Reading a nanobody interface on a Nocardia dehydratase

The binder, a nanobody, covers a patch of a Nocardia dehydratase made mostly of loops, with a little helix and strand alongside. The patch mixes nonpolar side chains, exposed backbone and a few charged groups.

Target sequence: MAPENPDAGPLVVDGLEGLRGAAGAVLGPTNWVLIDQQRIDGFAEVTGDHQWIHVDVERAKSSPFGSTIAHGYLTLALCNLFLPQLIDVRNVSMGVNYGADRVRFPAPVAAGSRVRGSGEILACTDVPGGVQATIRVTVEIEGSAKPACVVDKLSRWIE

Starting binder sequence: QVQLQESGGGLEQPGGSLRLSCATSGVIDDFIVLGWYRQAPGKQRELVATFLYSVTIKYADFVEGRFTISRDNAKNTVYLQMNGLRPEDTAVYYCHALRYDDDEDPWLFYWGQGTQVTVSS

Computed backbone of the complex, before any changes:
Amino acid sequence: MAPENPDAGPLVVDGLEGLRGAAGAVLGPTNWVLIDQQRIDGFAEVTGDHQWIHVDVERAKSSPFGSTIAHGYLTLALCNLFLPQLIDVRNVSMGVNYGADRVRFPAPVAAGSRVRGSGEILACTDVPGGVQATIRVTVEIEGSAKPACVVDKLSRWIE
Amino acid sequence: QVQLQESGGGLEQPGGSLRLSCATSGVIDDFIVLGWYRQAPGKQRELVATFLYSVTIKYADFVEGRFTISRDNAKNTVYLQMNGLRPEDTAVYYCHALRYDDDEDPWLFYWGQGTQVTVSS
Repeated sequence: MAPENPDAGPLVVDGLEGLRGAAGAVLGPTNWVLIDQQRIDGFAEVTGDHQWIHVDVERAKSSPFGSTIAHGYLTLALCNLFLPQLIDVRNVSMGVNYGADRVRFPAPVAAGSRVRGSGEILACTDVPGGVQATIRVTVEIEGSAKPACVVDKLSRWIE
Repeated sequence: QVQLQESGGGLEQPGGSLRLSCATSGVIDDFIVLGWYRQAPGKQRELVATFLYSVTIKYADFVEGRFTISRDNAKNTVYLQMNGLRPEDTAVYYCHALRYDDDEDPWLFYWGQGTQVTVSS
């Protein structure tokens, strides 16, 4: 595991020109986020996904995981919590969560675990009215050899 | 393919001790979950103790401090030290593993053949 660097902060990028030049930048890691049962239950409530492996604490003790686990989509959804901690594109009107490619969930997140985000800007391309960055975001689990989620996020910033 | 081989079961008296071993054909740090389940006649298989993410240890509530899970990374072996045995601990004990996948499939589950633990009443 790479050491935590709380003083690093996000990569600050000046406008769309700065963003066009940012391909290859390594981002993060962010601070840790606790994935407790309350957070998992909240995600179940708002999405309607109450499958027992996520919400039934007693039954999950007998599962192959030994506990409840977070929804895979919860770990993906955290990428936008992490993104402003990874990159800060200034002097633009807005950012847009345009899409996601190649989403994978290599390891489950057991309730009570901590996760954090890191990233790499793979490419920046011009789009109408702005720039799209493809940012590979990795959601790391404290103590795990494999991440909870890896995604190539398609984020757009608009002039 | 991971293989799990349990040993160390047997017959014991109440209050006695047994040490179970599970030799793995894989490297221990490659497992998300590596530990022990048990199944008594007519009951569902239940967690006893496990390593999670190589470092976190979880025990079932019924263990009540009587059992200890440990490992020897050099021998690719996980152990369950069972003390204070009770008749209700009578069950087949299974080694269980969930491996990080080398490829696209992170959910490869493995079970050993089981080792019988019998505690006389």

All structures and binding outcomes here are computed, and none is measured. Residues are numbered sequentially along each chain, not by an antibody scheme. Replacements are always in the binder, and each variant is compared with the current lead, initially the starting binder.

Is Y53->F/L98->G/F109->L likely to make the binder stickier? In CDR2, Y53 hydrogen-bonds to the backbone of target P108 and A110 and rests against target I141 and S144. In CDR3, L98 touches target F65, and F109 touches target P64 and F65.

Prediction: No, likely far less sticky. No reliable pose emerges. The variant gives up a hydroxyl and nonpolar bulk together, so their effects cannot be separated here.

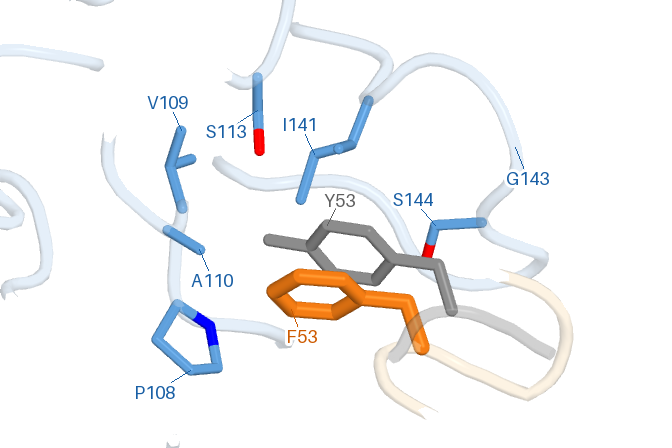
Y53->F near target P108, A110 and I141, with the old side chain gray, the new one orange and target residues blue. In every panel, a dashed line is a polar contact in that particular model; a bond that most other predictions lack is treated as absent in the text.

Can you say whether Y53->V raises predicted binding? It removes the ring lying against target I141 and S144, along with the hydroxyl that reaches the target backbone.

Prediction: It doesn't; it lowers it. V53 touches only target S144, and the pose shifts. Binder V33 and L52 settle against target F65, while binder Y37 loses its hydrogen bond to target S63. Valine probably cannot anchor CDR2 as tyrosine does.

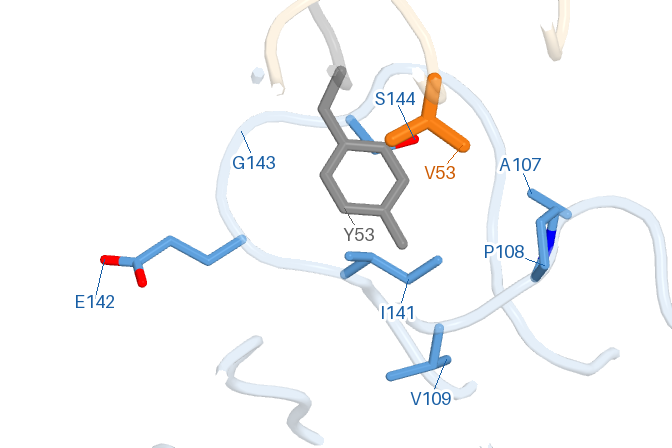
Y53->V near target P108, I141 and S144.

Claim: D29->L/Y53->R/P106->L is predicted to bind better than the current lead. Agree or disagree? Binder D29, in CDR1, grazes target A145, and binder P106, in CDR3, grazes target F105 and P106. Y53 has its original backbone bonds.

Prediction: Disagree; it is expected to bind far worse. The binder has no dependable placement. Flexible, charged arginine may be a poor substitute for tyrosine, though the other replacements could contribute.

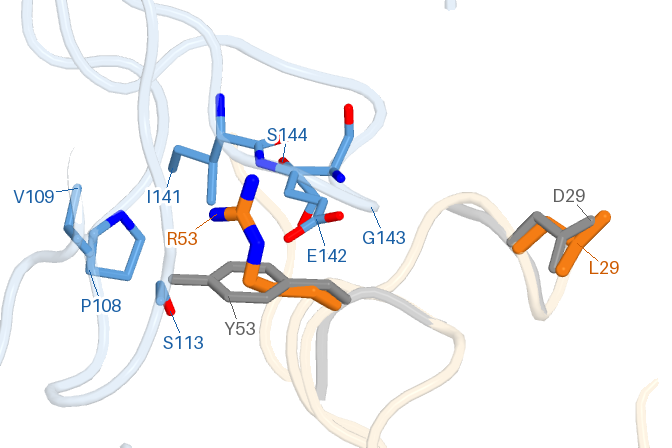
Y53->R and D29->L, with the variant laid onto the earlier design's pose, near target P108, I141 and S144.

Is Y53->F alone expected to be a better binder than the current lead? It keeps the ring that meets target I141 and removes only the hydroxyl.

Prediction: No, it is modelled as a far poorer binder. No convincing pose is found, which suggests that the hydrogen bonds to target P108 and A110 are central. The contacts do not explain why valine, also lacking the hydroxyl, suffers less.

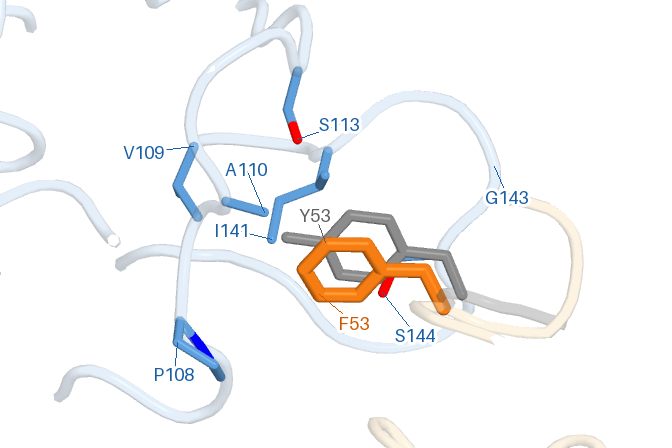
Y53->F near target P108, A110, I141 and S144.

Does Y100->R reduce computed binding? This CDR3 tyrosine lies against target A107, A145 and K146, and hydrogen-bonds to target S144 and the A145 backbone.

Prediction: No, computed binding holds. R100 instead bonds to the backbone of target F105 and touches target P106. The new contacts may compensate, or the tyrosine may contribute less than it appears to. The lead stays.

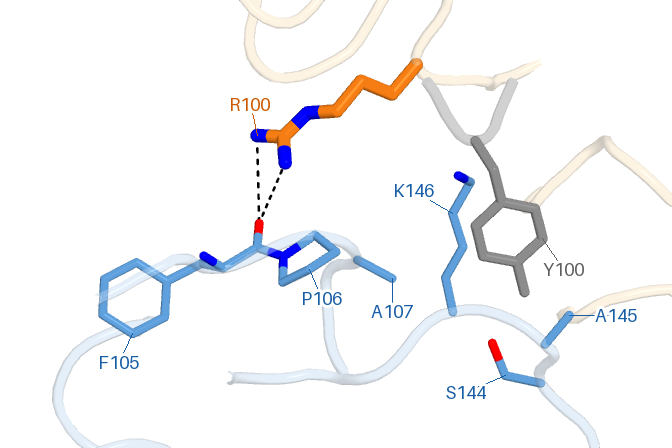
Y100->R near target F105, P106, S144 and K146.

Is V33->A likely to make the binder stickier? V33, in CDR1, only brushes target P64 and F65.

Prediction: No, likely unchanged. A33 has no lasting target contact, and binder I32 loses touch with target A107. Trimming a marginal contact apparently costs little, and the lead stays.

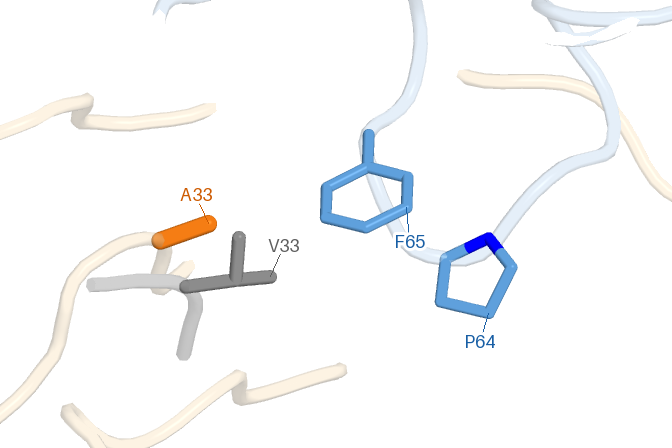
V33->A near target P64 and F65.

Can you say whether Y100->S raises predicted binding? A small polar side chain replaces the ring beside target A107 and S144 through K146.

Prediction: It does. S100 hydrogen-bonds through its backbone to target K146. Since arginine brings no gain and serine does, a small residue may let the loop sit more comfortably. This variant becomes the current lead.

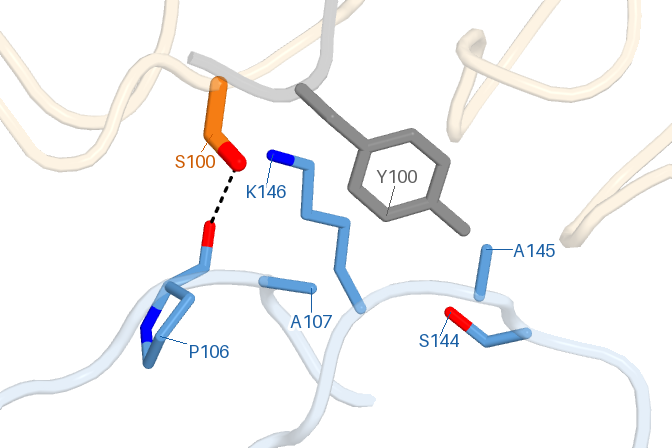
Y100->S near target A107, S144 and K146.

Claim: I32->F is predicted to bind better than the current lead. Agree or disagree? I32, in CDR1, rests on target A107 and P108.

Prediction: Agree, it is expected to bind better. F32 keeps both contacts and reaches target K146, although binder S100 loses its bond there. Binder V33 now presses on target F65, W111 meets target P64, and S54 pairs backbones with target G143. The broader ring probably fills this largely nonpolar spot better. I32->F joins Y100->S in the lead.

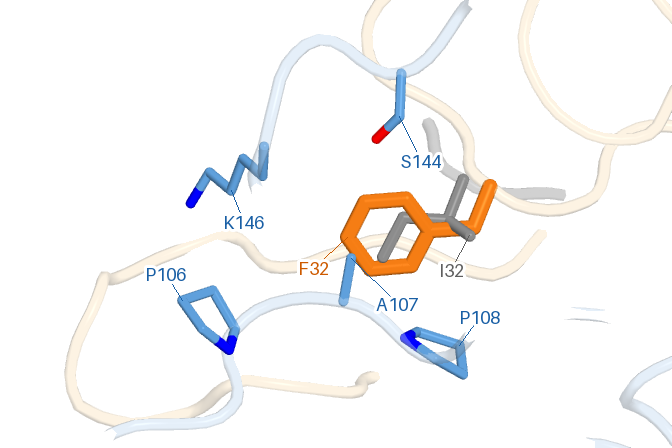
I32->F near target A107, P108 and K146.

Is the L98->F version expected to be a better binder than the current lead? Binder L98 sits against target F65.

Prediction: No, it is modelled as a poorer binder. F98 touches target F65 and P108, but binder W107 loses its backbone bond to target P106 and its contact with target A107. The salt bridge from binder D103 to target K146 also goes. In this setting, the ring may disturb the rest of CDR3.

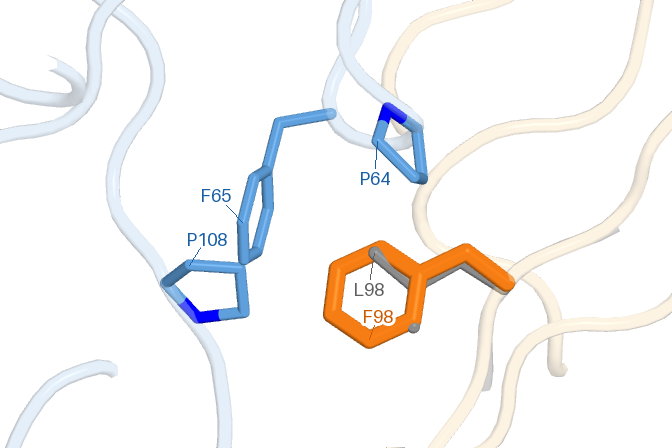
L98->F near target P64, F65 and P108.

Does Y53->L/D103->R/F109->P reduce computed binding? Y53 still bonds to target P108 and A110, D103 pairs with target K146, and F109 covers target P64 and F65.

Prediction: Yes, it reduces it sharply. No credible pose remains. Losing the tyrosine could be enough, but placing a positive charge near lysine and swapping an aromatic ring for proline may also hurt.

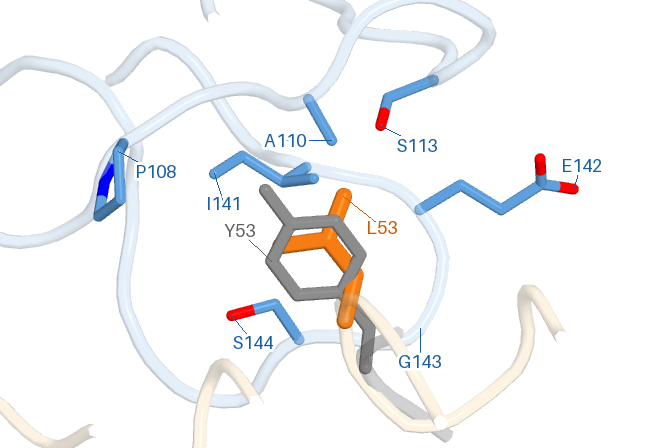
Y53->L near target P108, A110 and I141.

Is V33->L/D102->E/E104->D likely to make the binder stickier? V33 contacts target F65. In CDR3, D102 skims target K146 and E104 has no regular partner.

Prediction: Yes, likely stickier. L33 stays on target F65, E102 still only skims target K146, and binder D104 forms a salt bridge with target R104 as binder D103 loses its own. Binder L52 meets target A110, and framework R45 and L47 bond through their backbones to target S62 and K61. Fuller packing or the new charge pair could be responsible, but no replacement is isolated. All three enter the lead.

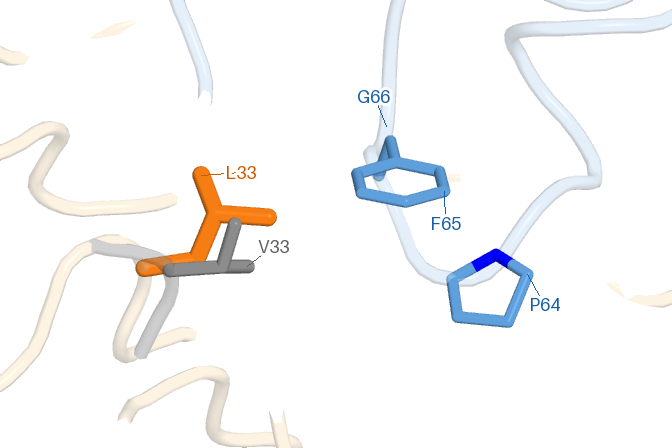
V33->L near target P64, F65 and G66.

Can you say whether P106->G raises predicted binding? This binder proline has no persistent target contact in the current lead.

Prediction: It doesn't; predicted binding is flat. G106 also stays clear of the target. Binder D105 gains a salt bridge to target K146, while binder W107 loses contact with target P106. These shifts may offset each other, and the lead stays.

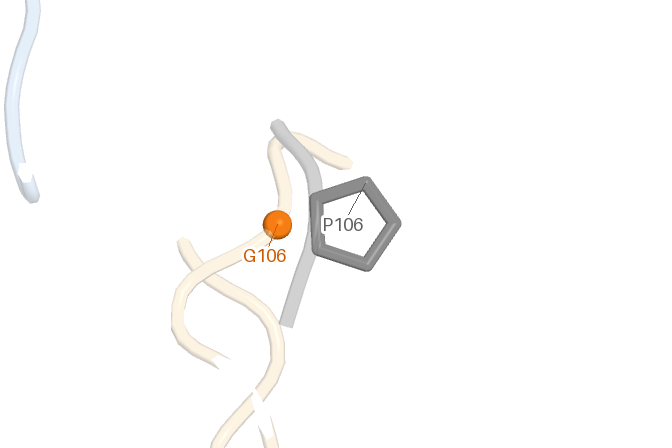
P106->G, with no target residue close enough to be drawn.

Claim: L33->P/L52->N/K58->H is predicted to bind better than the current lead. Agree or disagree? L33 touches target F65. In CDR2, L52 touches target A110, and K58, initially hydrogen-bonded to target S67, now only grazes it.

Prediction: Disagree; it is expected to bind far worse. The pose cannot be assigned with confidence. Proline may distort CDR1 and asparagine may suit a nonpolar contact poorly, but this variant cannot apportion the loss.

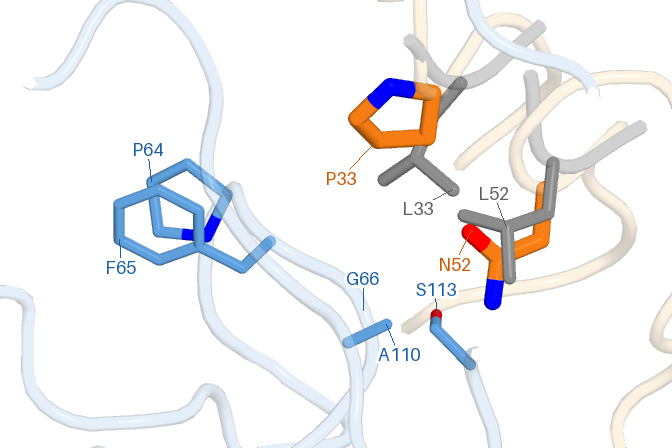
L33->P and L52->N near target P64, F65 and A110.

Is K58->H alone expected to be a better binder than the current lead? The lysine's only target contact is its faint one with S67.

Prediction: No, it is modelled as a far poorer binder. H58 makes no steady contact. So small a change in contacts does not explain the drop, but this replacement alone could account for the previous result.

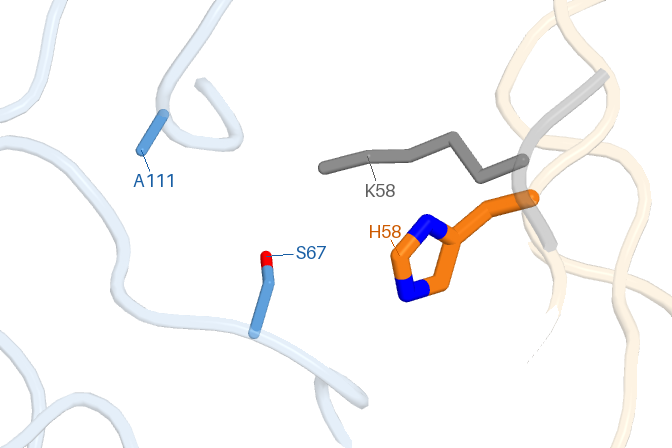
K58->H near target S67 and A111.

Does L98->F reduce computed binding now that the lead carries L33, E102 and D104? L98 still lies against target F65.

Prediction: No, computed binding holds. F98 again touches target F65 and P108, this time without the neighboring losses. Its effect seems to depend on the surrounding residues, but it helps in neither setting, so L98 stays.

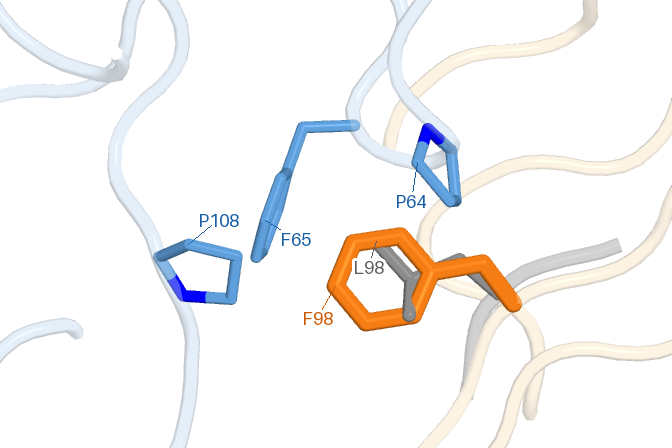
L98->F near target P64, F65 and P108.

The best design overall carries I32->F/V33->L/Y100->S/D102->E/E104->D. It is predicted to bind far better than the starting binder, with moderate confidence in the modelled interface.

Final binder sequence: QVQLQESGGGLEQPGGSLRLSCATSGVIDDFFLLGWYRQAPGKQRELVATFLYSVTIKYADFVEGRFTISRDNAKNTVYLQMNGLRPEDTAVYYCHALRSDEDDDPWLFYWGQGTQVTVSS

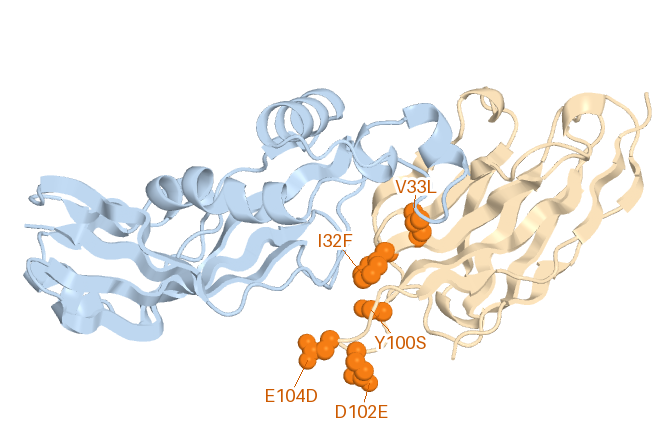
The whole final complex, with the target pale blue, the binder pale orange and side chains that differ from the start as orange spheres.

For this target, the predictions favor tyrosine at binder position 53, bonding to the backbone of target P108 and A110, and lysine at 58, although its role is unclear. They favor an aromatic ring at 32 over target A107 and P108, and a small serine at 100 beside target K146. Binder L33, H96, L98, W107, F109 and W111 cover target P64 and F65, and framework Y37, R45 and L47 hydrogen-bond to the adjoining stretch, though most of these are not varied alone. Leucine at 33 and an aspartate at 104 facing target R104 are supported only together with E102. The predictions argue against replacing Y53, even with phenylalanine, against histidine at 58, and against phenylalanine at 98, where extra contact brings no expected gain in binding.